# A nanobody against an Actinomycetes ABM domain-containing protein

The nanobody covers a largely helical surface of an ABM domain-containing protein from Actinomycetes, where positively charged side chains border a hydrophobic patch that extends onto a strand.

Target sequence: MEYLLIRQRFTDYDTWRAAFEELAEVRAAAGMRTVLVSVDAERPEEAVVLFECEDARAMRQHFASDALKEAHRKAGVVPGSNQASVLLPR

Starting nanobody: DVQLVESGGGLVQPGGSLRLSCVASGFTNSDHLMGWVRQAPGKGLEWVSEISPAGTTLYADSVKGRFAISRDNAKNTLYLQMNRLKPEDTAVYYCARGEAFFNEDGYAGQGTQVTVSS

In silico complex, binder last:
Amino acid sequence: MEYLLIRQRFTDYDTWRAAFEELAEVRAAAGMRTVLVSVDAERPEEAVVLFECEDARAMRQHFASDALKEAHRKAGVVPGSNQASVLLPR
Amino acid sequence: DVQLVESGGGLVQPGGSLRLSCVASGFTNSDHLMGWVRQAPGKGLEWVSEISPAGTTLYADSVKGRFAISRDNAKNTLYLQMNRLKPEDTAVYYCARGEAFFNEDGYAGQGTQVTVSS
């Protein structure tokens, strides 16, 4: 069991959120469960998302996939803004 | 400056073996999660394998049992031993530092071509 913390900037929240929801089944197939969807209080165009990941290999494959790249483009994610951290529970 | 230089690719028959090398400069590879991704012709990137600073390894299902990731800390070099190669392993192979697995443009090298053909 790992957690994945994502930070990424978007140009329009409603566009970003719609694209995020469209990928829900793909994420579920990769063993990812959404724990938190938020924005940074000081940077409201920066999404902060926490996932619980039960399948480490599937999550990594999802993150390398063309499907995710297309989803980021559709969501209006600012190129180069995506940052990810893999977290281990203590 | 951070650099990763891949080598060791080539043409090999099905069932053959190759060892890929990735020489790191500008950082100490053993302080980071390091790994391999590959891109087959006309396809997207596929995560292949990784090794943690503690030496824990993880493999994609498609290569588990056939590929082995390792490193030589004295040479600051990451390896991928590829055994029992199949035509579906044909791809350009890139090594990457851990944050690159999760960023769209995180892999920086030219890669090394592996072609498995009879």
């Amino acid at each position: 069991m790992e957690y994945l913390l994502i930070r990424q900037r978007f140009t329009d929240y409603d566009t970003w959120r719609a694209a995020f929801e469209e990928l829900a089944e793909v994420r579920a197939a990769a063993g990812m469960r959404t724990v938190l969807v938020s924005v940074d209080a000081e940077r409201p165009e920066e999404a902060v998302v926490l996932f619980e990941c039960e399948d480490a290999r599937a999550m990594r494959q999802h993150f390398a996939s063309d499907a995710l790249k297309e989803a980021h483009r559709k969501a209006g994610v600012v190129p180069g803004s995506n940052q990810a951290s893999v977290l281990l529970p203590r | 400056d951070v650099q990763l230089v891949e080598s060791g690719g080539g043409l090999v028959q099905p069932g053959g073996s190759l060892r890929l090398s990735c020489v790191a400069s500008g950082f100490t590879n053993s302080d980071h999660l390091m790994g391999w991704v590959r891109q087959a012709p006309g396809k997207g990137l596929e995560w292949v394998s990784e090794i943690s600073p503690a030496g824990t390894t993880l493999y994609a299902d498609s290569v588990k049992g056939r590929f082995a990731i390792s490193r030589d800390n004295a040479k600051n070099t990451l390896y991928l031993q590829m055994n029992r190669l199949k035509p579906e392993d044909t791809a350009v192979y890139y090594c990457a530092r851990g944050e690159a697995f999760f960023n769209e443009d995180g892999y920086a090298g030219q890669g090394t071509q592996v072609t498995v053909s009879s």

Numbering runs sequentially along each chain, with no antibody scheme. All structures and binding outcomes here are computed rather than measured.

Initially, binder E50 and D61 form salt bridges with target R60 and R57 respectively, while binder W47 and L58 rest against both arginines. Binder F102 occupies the hydrophobic patch. Each design mutates the running best nanobody, and mutations carry forward only where stated.

## Design 1: N103W

Binder N103 grazes target N82 and Q83. With tryptophan, the predicted interface is worse than the starting one. No reliable pose emerges, so poor accommodation of the large ring is only a possibility.

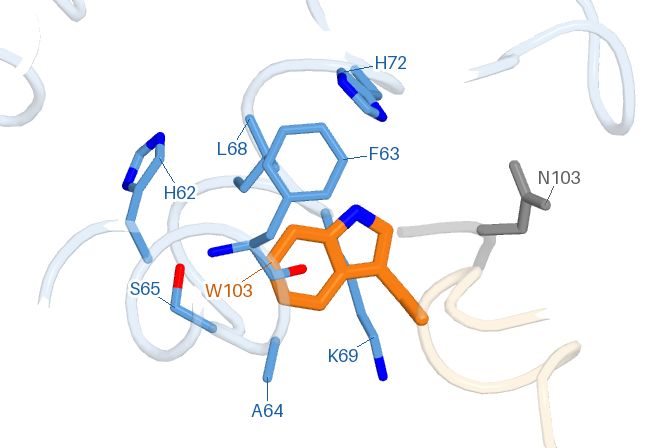
N103W overlaid on the earlier pose, with the old side chain gray, the new one orange, and target F63, L68, K69 and H72 among the blue residues. These views use one predicted model apiece and draw its polar contacts as dashes; the text goes by what most predictions agree on, which may be fewer bonds.

## Design 2: E104P

Binder E104 hydrogen-bonds to target H72. Proline appears beneficial to predicted binding, and this design becomes the running best. P104 nestles against target L68, K69 and H72, while binder W47 gains packing with target Q61. The compact ring probably suits this helical surface and may stiffen the binder's loop.

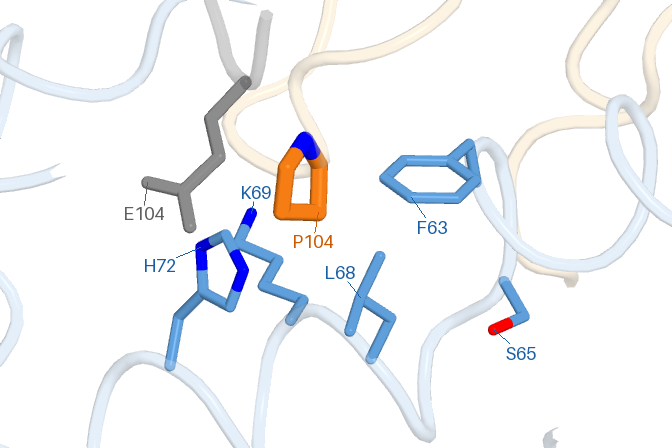
E104P beside target L68, K69 and H72.

## Design 3: E50W and F102L

Binder E50 pairs with target R60. Binder F102 contacts target L4, M59, R60, F63, A84 and V86, and its backbone bonds to N82. In modelled binding, the variant is greatly impaired. Its placement is uncertain, and the lost charge pair, the lost phenyl ring or both could be responsible.

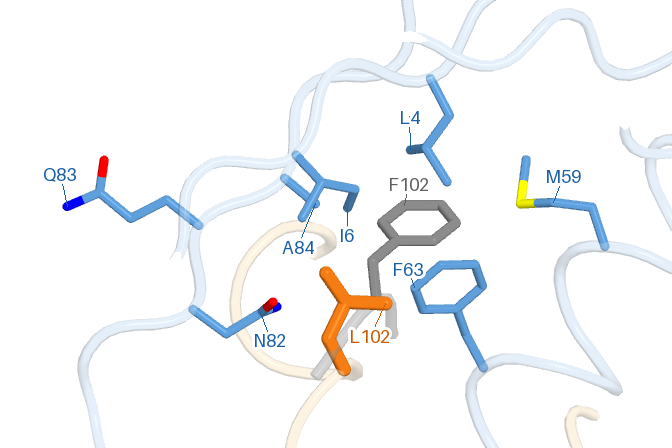
F102L overlaid on the earlier pose, near target L4, M59, F63 and A84.

## Design 4: N29F and F101L

Binder N29 has no lasting target contact, and F101 only brushes target F63 and A64. The model suggests higher affinity, and both mutations carry forward. F29 has no steady partner, L101 skims target F63, and binder F102 loses its contacts with target L4, F63 and N82. These changes do not explain the gain.

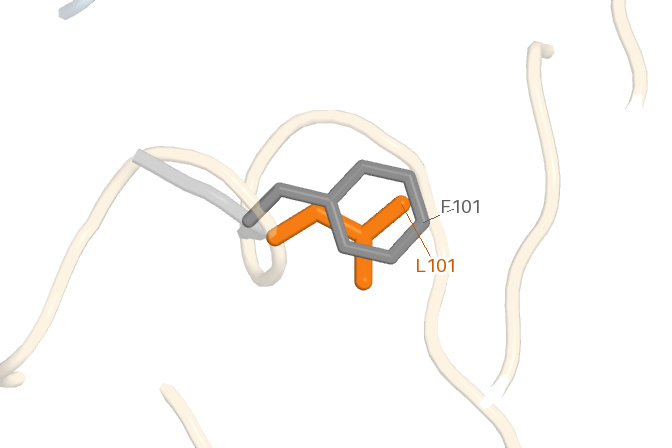
F101L, with no target residue near enough to draw.

## Design 5: L101D and N103S

Binder L101 skims target F63, while N103 now hydrogen-bonds to the backbone of target N82. The variant is predicted to be a worse binder than the running best. D101 makes no stable contact, S103 scarcely reaches target N82, and binder F102 loses target M59, R60 and V86. Either mutation may unsettle the loop that presents F102.

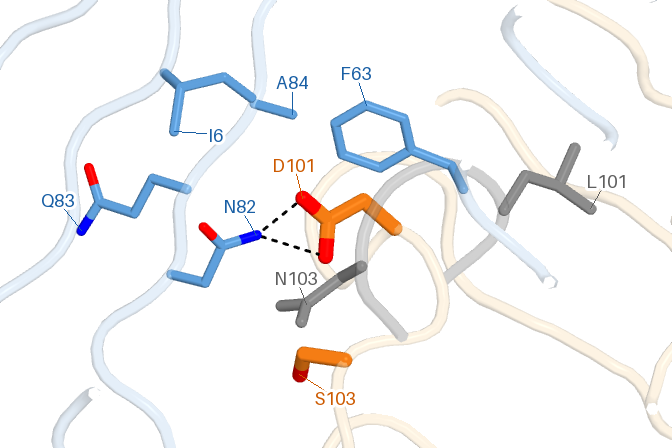
L101D and N103S near target F63, N82 and A84.

## Design 6: N103W and P104G

Binder N103 bonds to target N82, and P104 lies against target L68, K69 and H72. The computed interface is weaker than that of the running best. W103 meets target F63, H72, N82 and A84, and binder F102 regains target F63, but G104 merely grazes target K69. The added packing apparently cannot replace the proline.

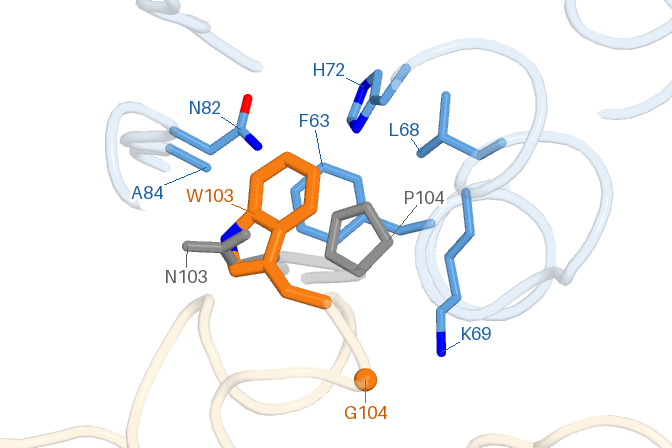
N103W and P104G among target F63, K69, H72 and N82.

## Design 7: L58Y

Binder L58 leans on target R57 and R60. Tyrosine appears highly detrimental to predicted binding. There is no dependable pose, but its longer, rigid side chain may fit poorly against the arginines.

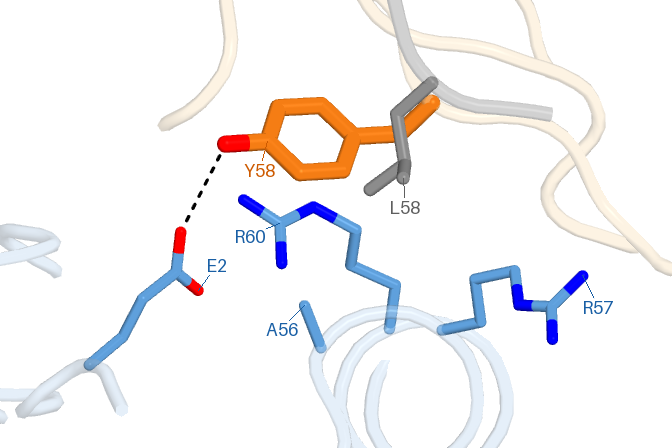
L58Y beside target A56, R57 and R60.

## Design 8: P53S and Y59I

Binder P53 has no steady target contact, and Y59 hydrogen-bonds through its backbone to target R57. Modelled binding improves, and both mutations join the running best. S53 has no steady partner either, I59 keeps the bond, and binder L58 gains target A56. A subtle repositioning of L58 may help, though neither mutation can be credited alone.

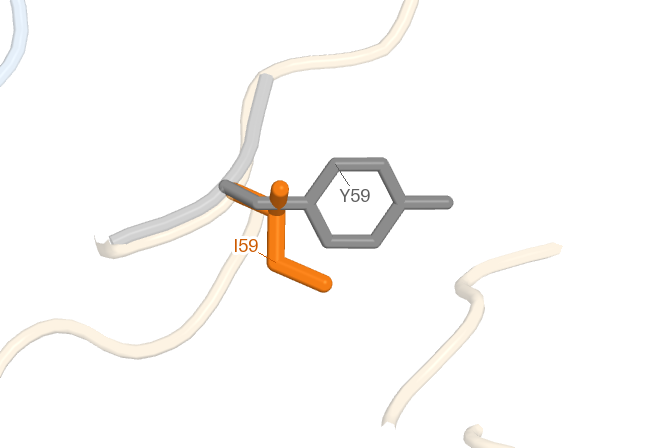
Y59I, with no target residue within drawing range.

## Design 9: L58E and N103P

Binder L58 covers target A56, R57 and R60, while N103 now rests on target N82. The model suggests far lower affinity and gives no trustworthy pose. Lost nonpolar packing and a constrained loop backbone are both plausible causes.

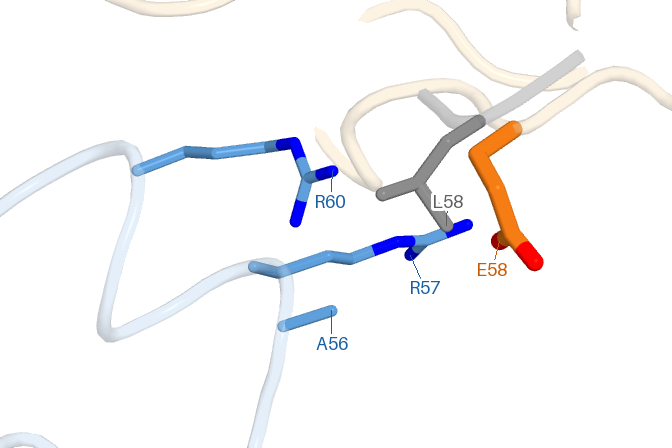
L58E with target A56, R57 and R60.

## Design 10: I59Y and N103L

The backbone of binder I59 bonds to target R57, and N103 contacts target N82. This variant is expected to bind far worse than the running best. Y59 retains the bond and L103 meets target N82 and Q83, but binder L58 loses target A56. That loss or the removal of the polar amide may contribute.

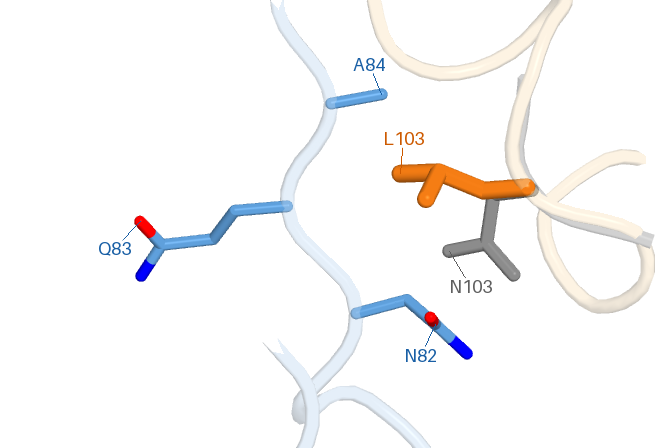
N103L beside target N82, Q83 and A84.

## Design 11: N103R

Binder N103 sits against target N82. With arginine, the predicted interface is much poorer. R103 keeps that contact and adds a hydrogen bond to the same residue's backbone, while binder L58 loses target A56. Despite the extra bond, a long cationic side chain seems ill suited here.

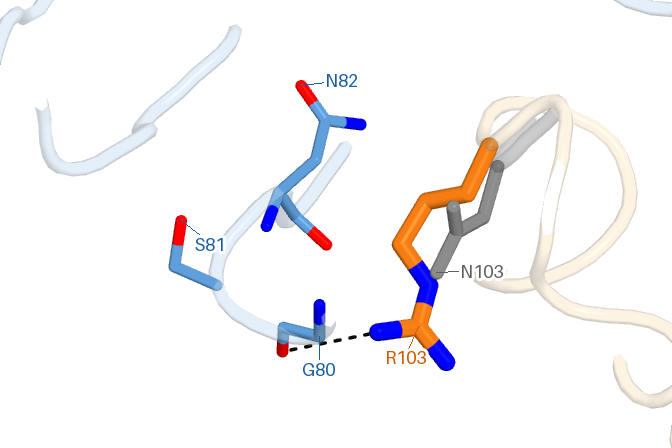
N103R near target G80, S81 and N82.

## Design 12: P104G

Binder P104 fits against target L68, K69 and H72. Glycine appears detrimental to computed binding. G104 only brushes target F63 and K69. This isolated mutation supports the inference that proline supplies useful packing, rigidity or both.

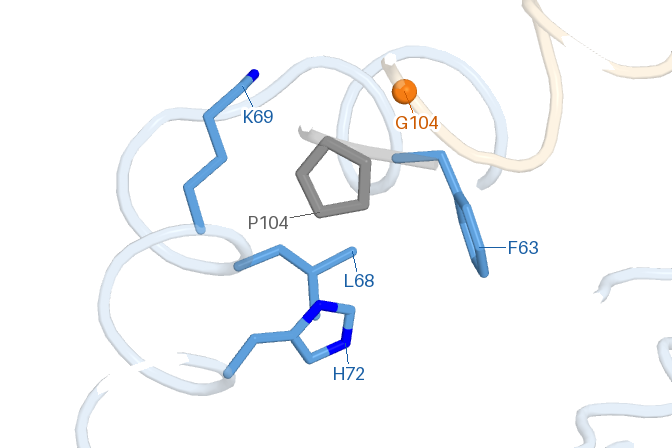
P104G with target F63, L68, K69 and H72.

## Design 13: I59W and F102Y

Binder I59 bonds to target R57, and F102 lies on target M59, R60 and V86. Predicted binding is impaired. W59 preserves the backbone bond, but Y102 loses target M59 and binder L58 loses target A56. Binder K64 also moves away from the like charge of target R57, a relief apparently outweighed by poorer packing.

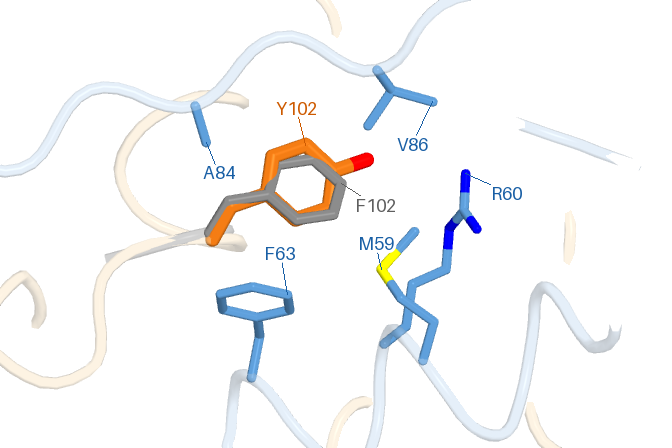
F102Y among target M59, R60, F63 and V86.

## Design 14: L58E and I59Y

Binder L58 touches target A56, R57 and R60, and neighbouring I59 bonds to the same R57. The model puts affinity far lower than before. Without a credible pose, disruption of this pair's fit against the helix remains an inference.

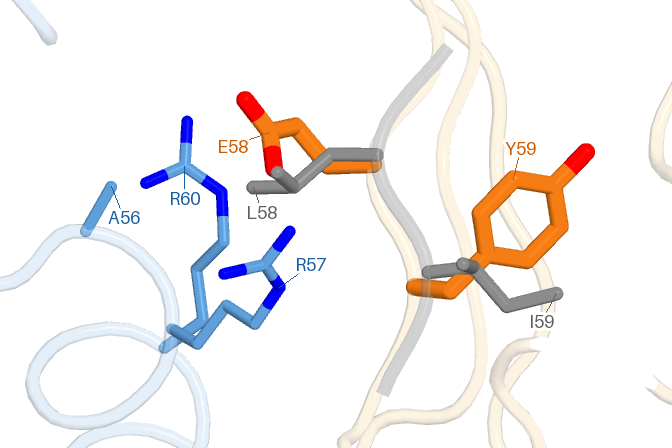
L58E and I59Y near target A56, R57 and R60.

## Design 15: L58E

Binder L58, which rests on target A56, R57 and R60, now changes alone. The variant is predicted to be a far worse binder, and its pose is unresolved. Glutamate offers the arginines an opposite charge, but their hydrocarbon stems probably favor leucine's nonpolar surface. This mutation could suffice to explain designs 9 and 14.

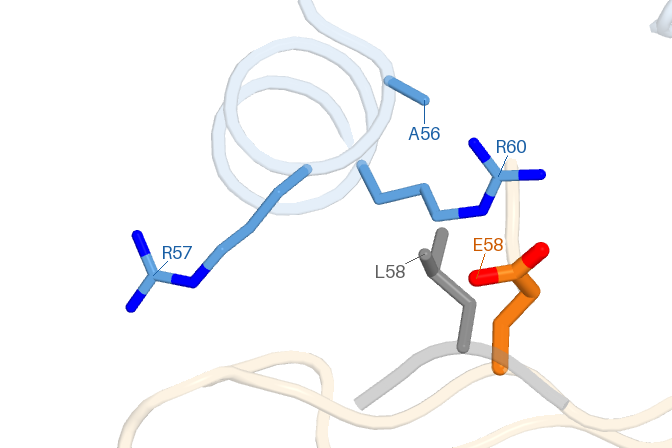
L58E facing target A56, R57 and R60.

## Design 16: I59L and D105P

Binder I59 makes its backbone bond to target R57, whereas D105 has no persistent target contact. The computed interface is far worse than that of the running best. L59 keeps the bond and P105 finds no steady partner, but binder L58 loses target A56 and binder P104 loses target K69. Each mutation may displace its neighbour.

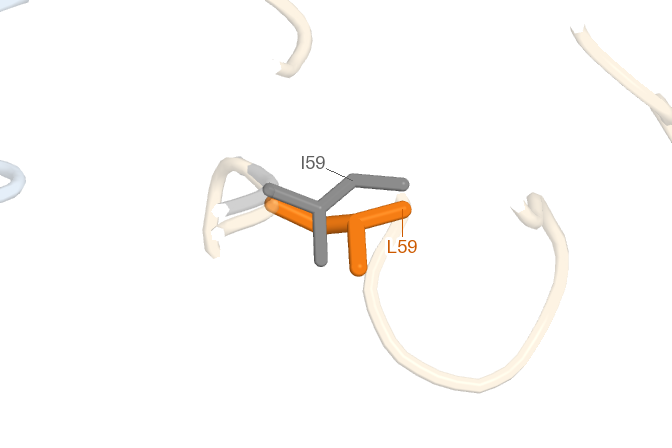
I59L, with no target residue close enough to show.

## Design 17: E50Q and L58E

Binder E50 forms a salt bridge with target R60, and L58 contacts target A56, R57 and R60. The pair appears severely detrimental to modelled binding and yields no reliable pose. Net charge is unchanged, suggesting that placement matters, but the large effect of L58E alone obscures any cost of E50Q.

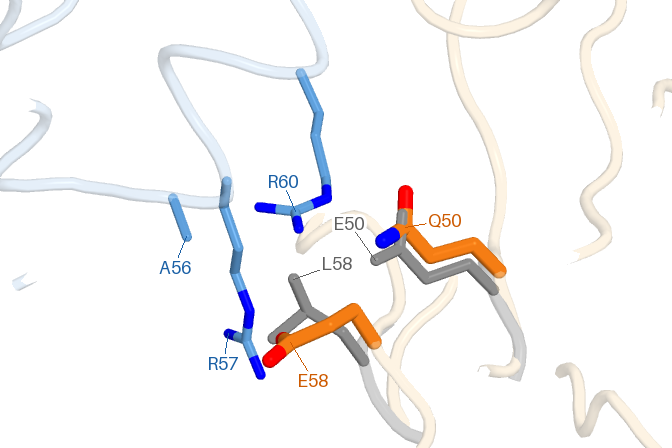
E50Q and L58E beside target A56, R57 and R60.

## Design 18: D105L

Binder D105 makes no steady contact with the target. With leucine, predicted binding is greatly impaired. L105 has no stable partner either, yet the pose shifts and binder F102 loses target R60. Aspartate may act indirectly, through its charge or the shape of the loop.

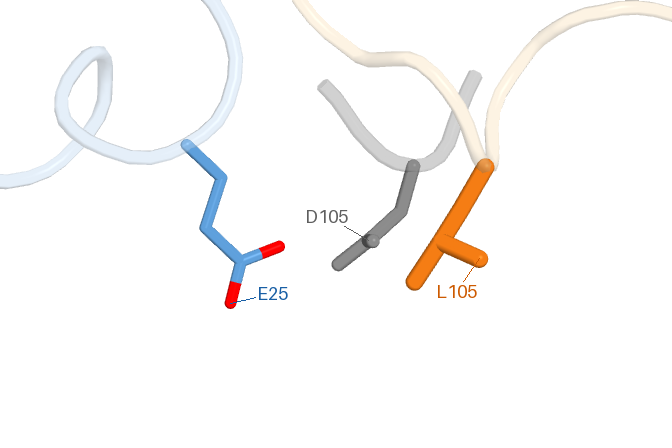
D105L near target E25, with the old binder overlaid on the new pose.

## Design 19: F102L and N103S

Binder F102 contacts target M59, R60 and V86, and N103 meets target N82. The model suggests lower affinity. L102 touches target A84 and V86 and bonds through its backbone to N82, while S103 grazes target F63 and N82. Leucine seems unable to span helix and strand, although serine may share the cost.

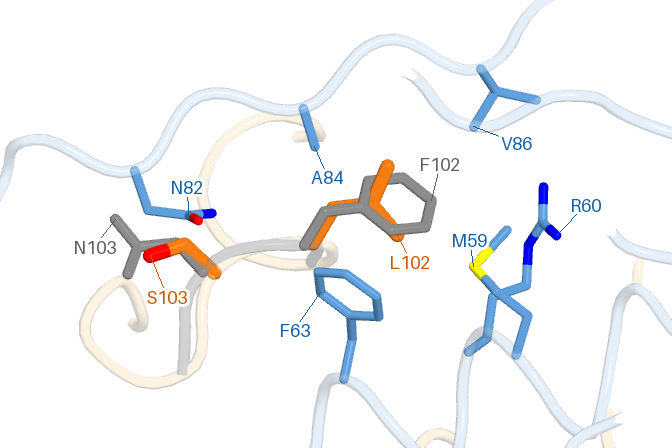
F102L and N103S among target M59, R60, N82, A84 and V86.

## The final design

Design 8 is the overall best, carrying N29F, P53S, Y59I, F101L and E104P. It is predicted to bind far better than the start, with moderate confidence in the modelled interface.

Final sequence: DVQLVESGGGLVQPGGSLRLSCVASGFTFSDHLMGWVRQAPGKGLEWVSEISSAGTTLIADSVKGRFAISRDNAKNTLYLQMNRLKPEDTAVYYCARGEALFNPDGYAGQGTQVTVSS

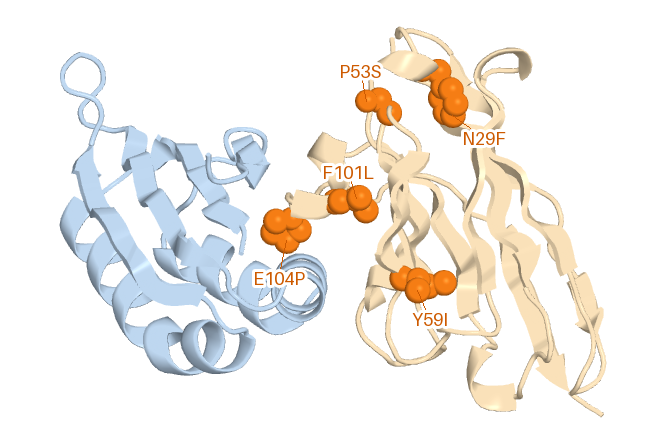
The final complex, with the target pale blue, the binder pale orange and side chains that differ from the start as orange spheres.

## What this target wants from a binder

Around target R57 and R60, the predictions favor both charge pairing and nonpolar packing. Binder E50 and D61 supply the salt bridges, and W47 and L58 the packing, although only L58 is tested alone. Leucine is strongly preferred there over glutamate or tyrosine. Binder position 59 bonds through its backbone, and isoleucine, introduced together with S53, accompanies the added contact with target A56.

In the binder's loop, the predictions favor phenylalanine at 102 against target M59, R60 and V86, though its replacements all come with a second mutation. They also favor a compact, polar asparagine at 103 beside target N82, proline at 104 against target L68, K69 and H72, and aspartate at 105 despite its lack of steady contact. They argue against tryptophan or arginine at 103, glycine at 104 and leucine at 105.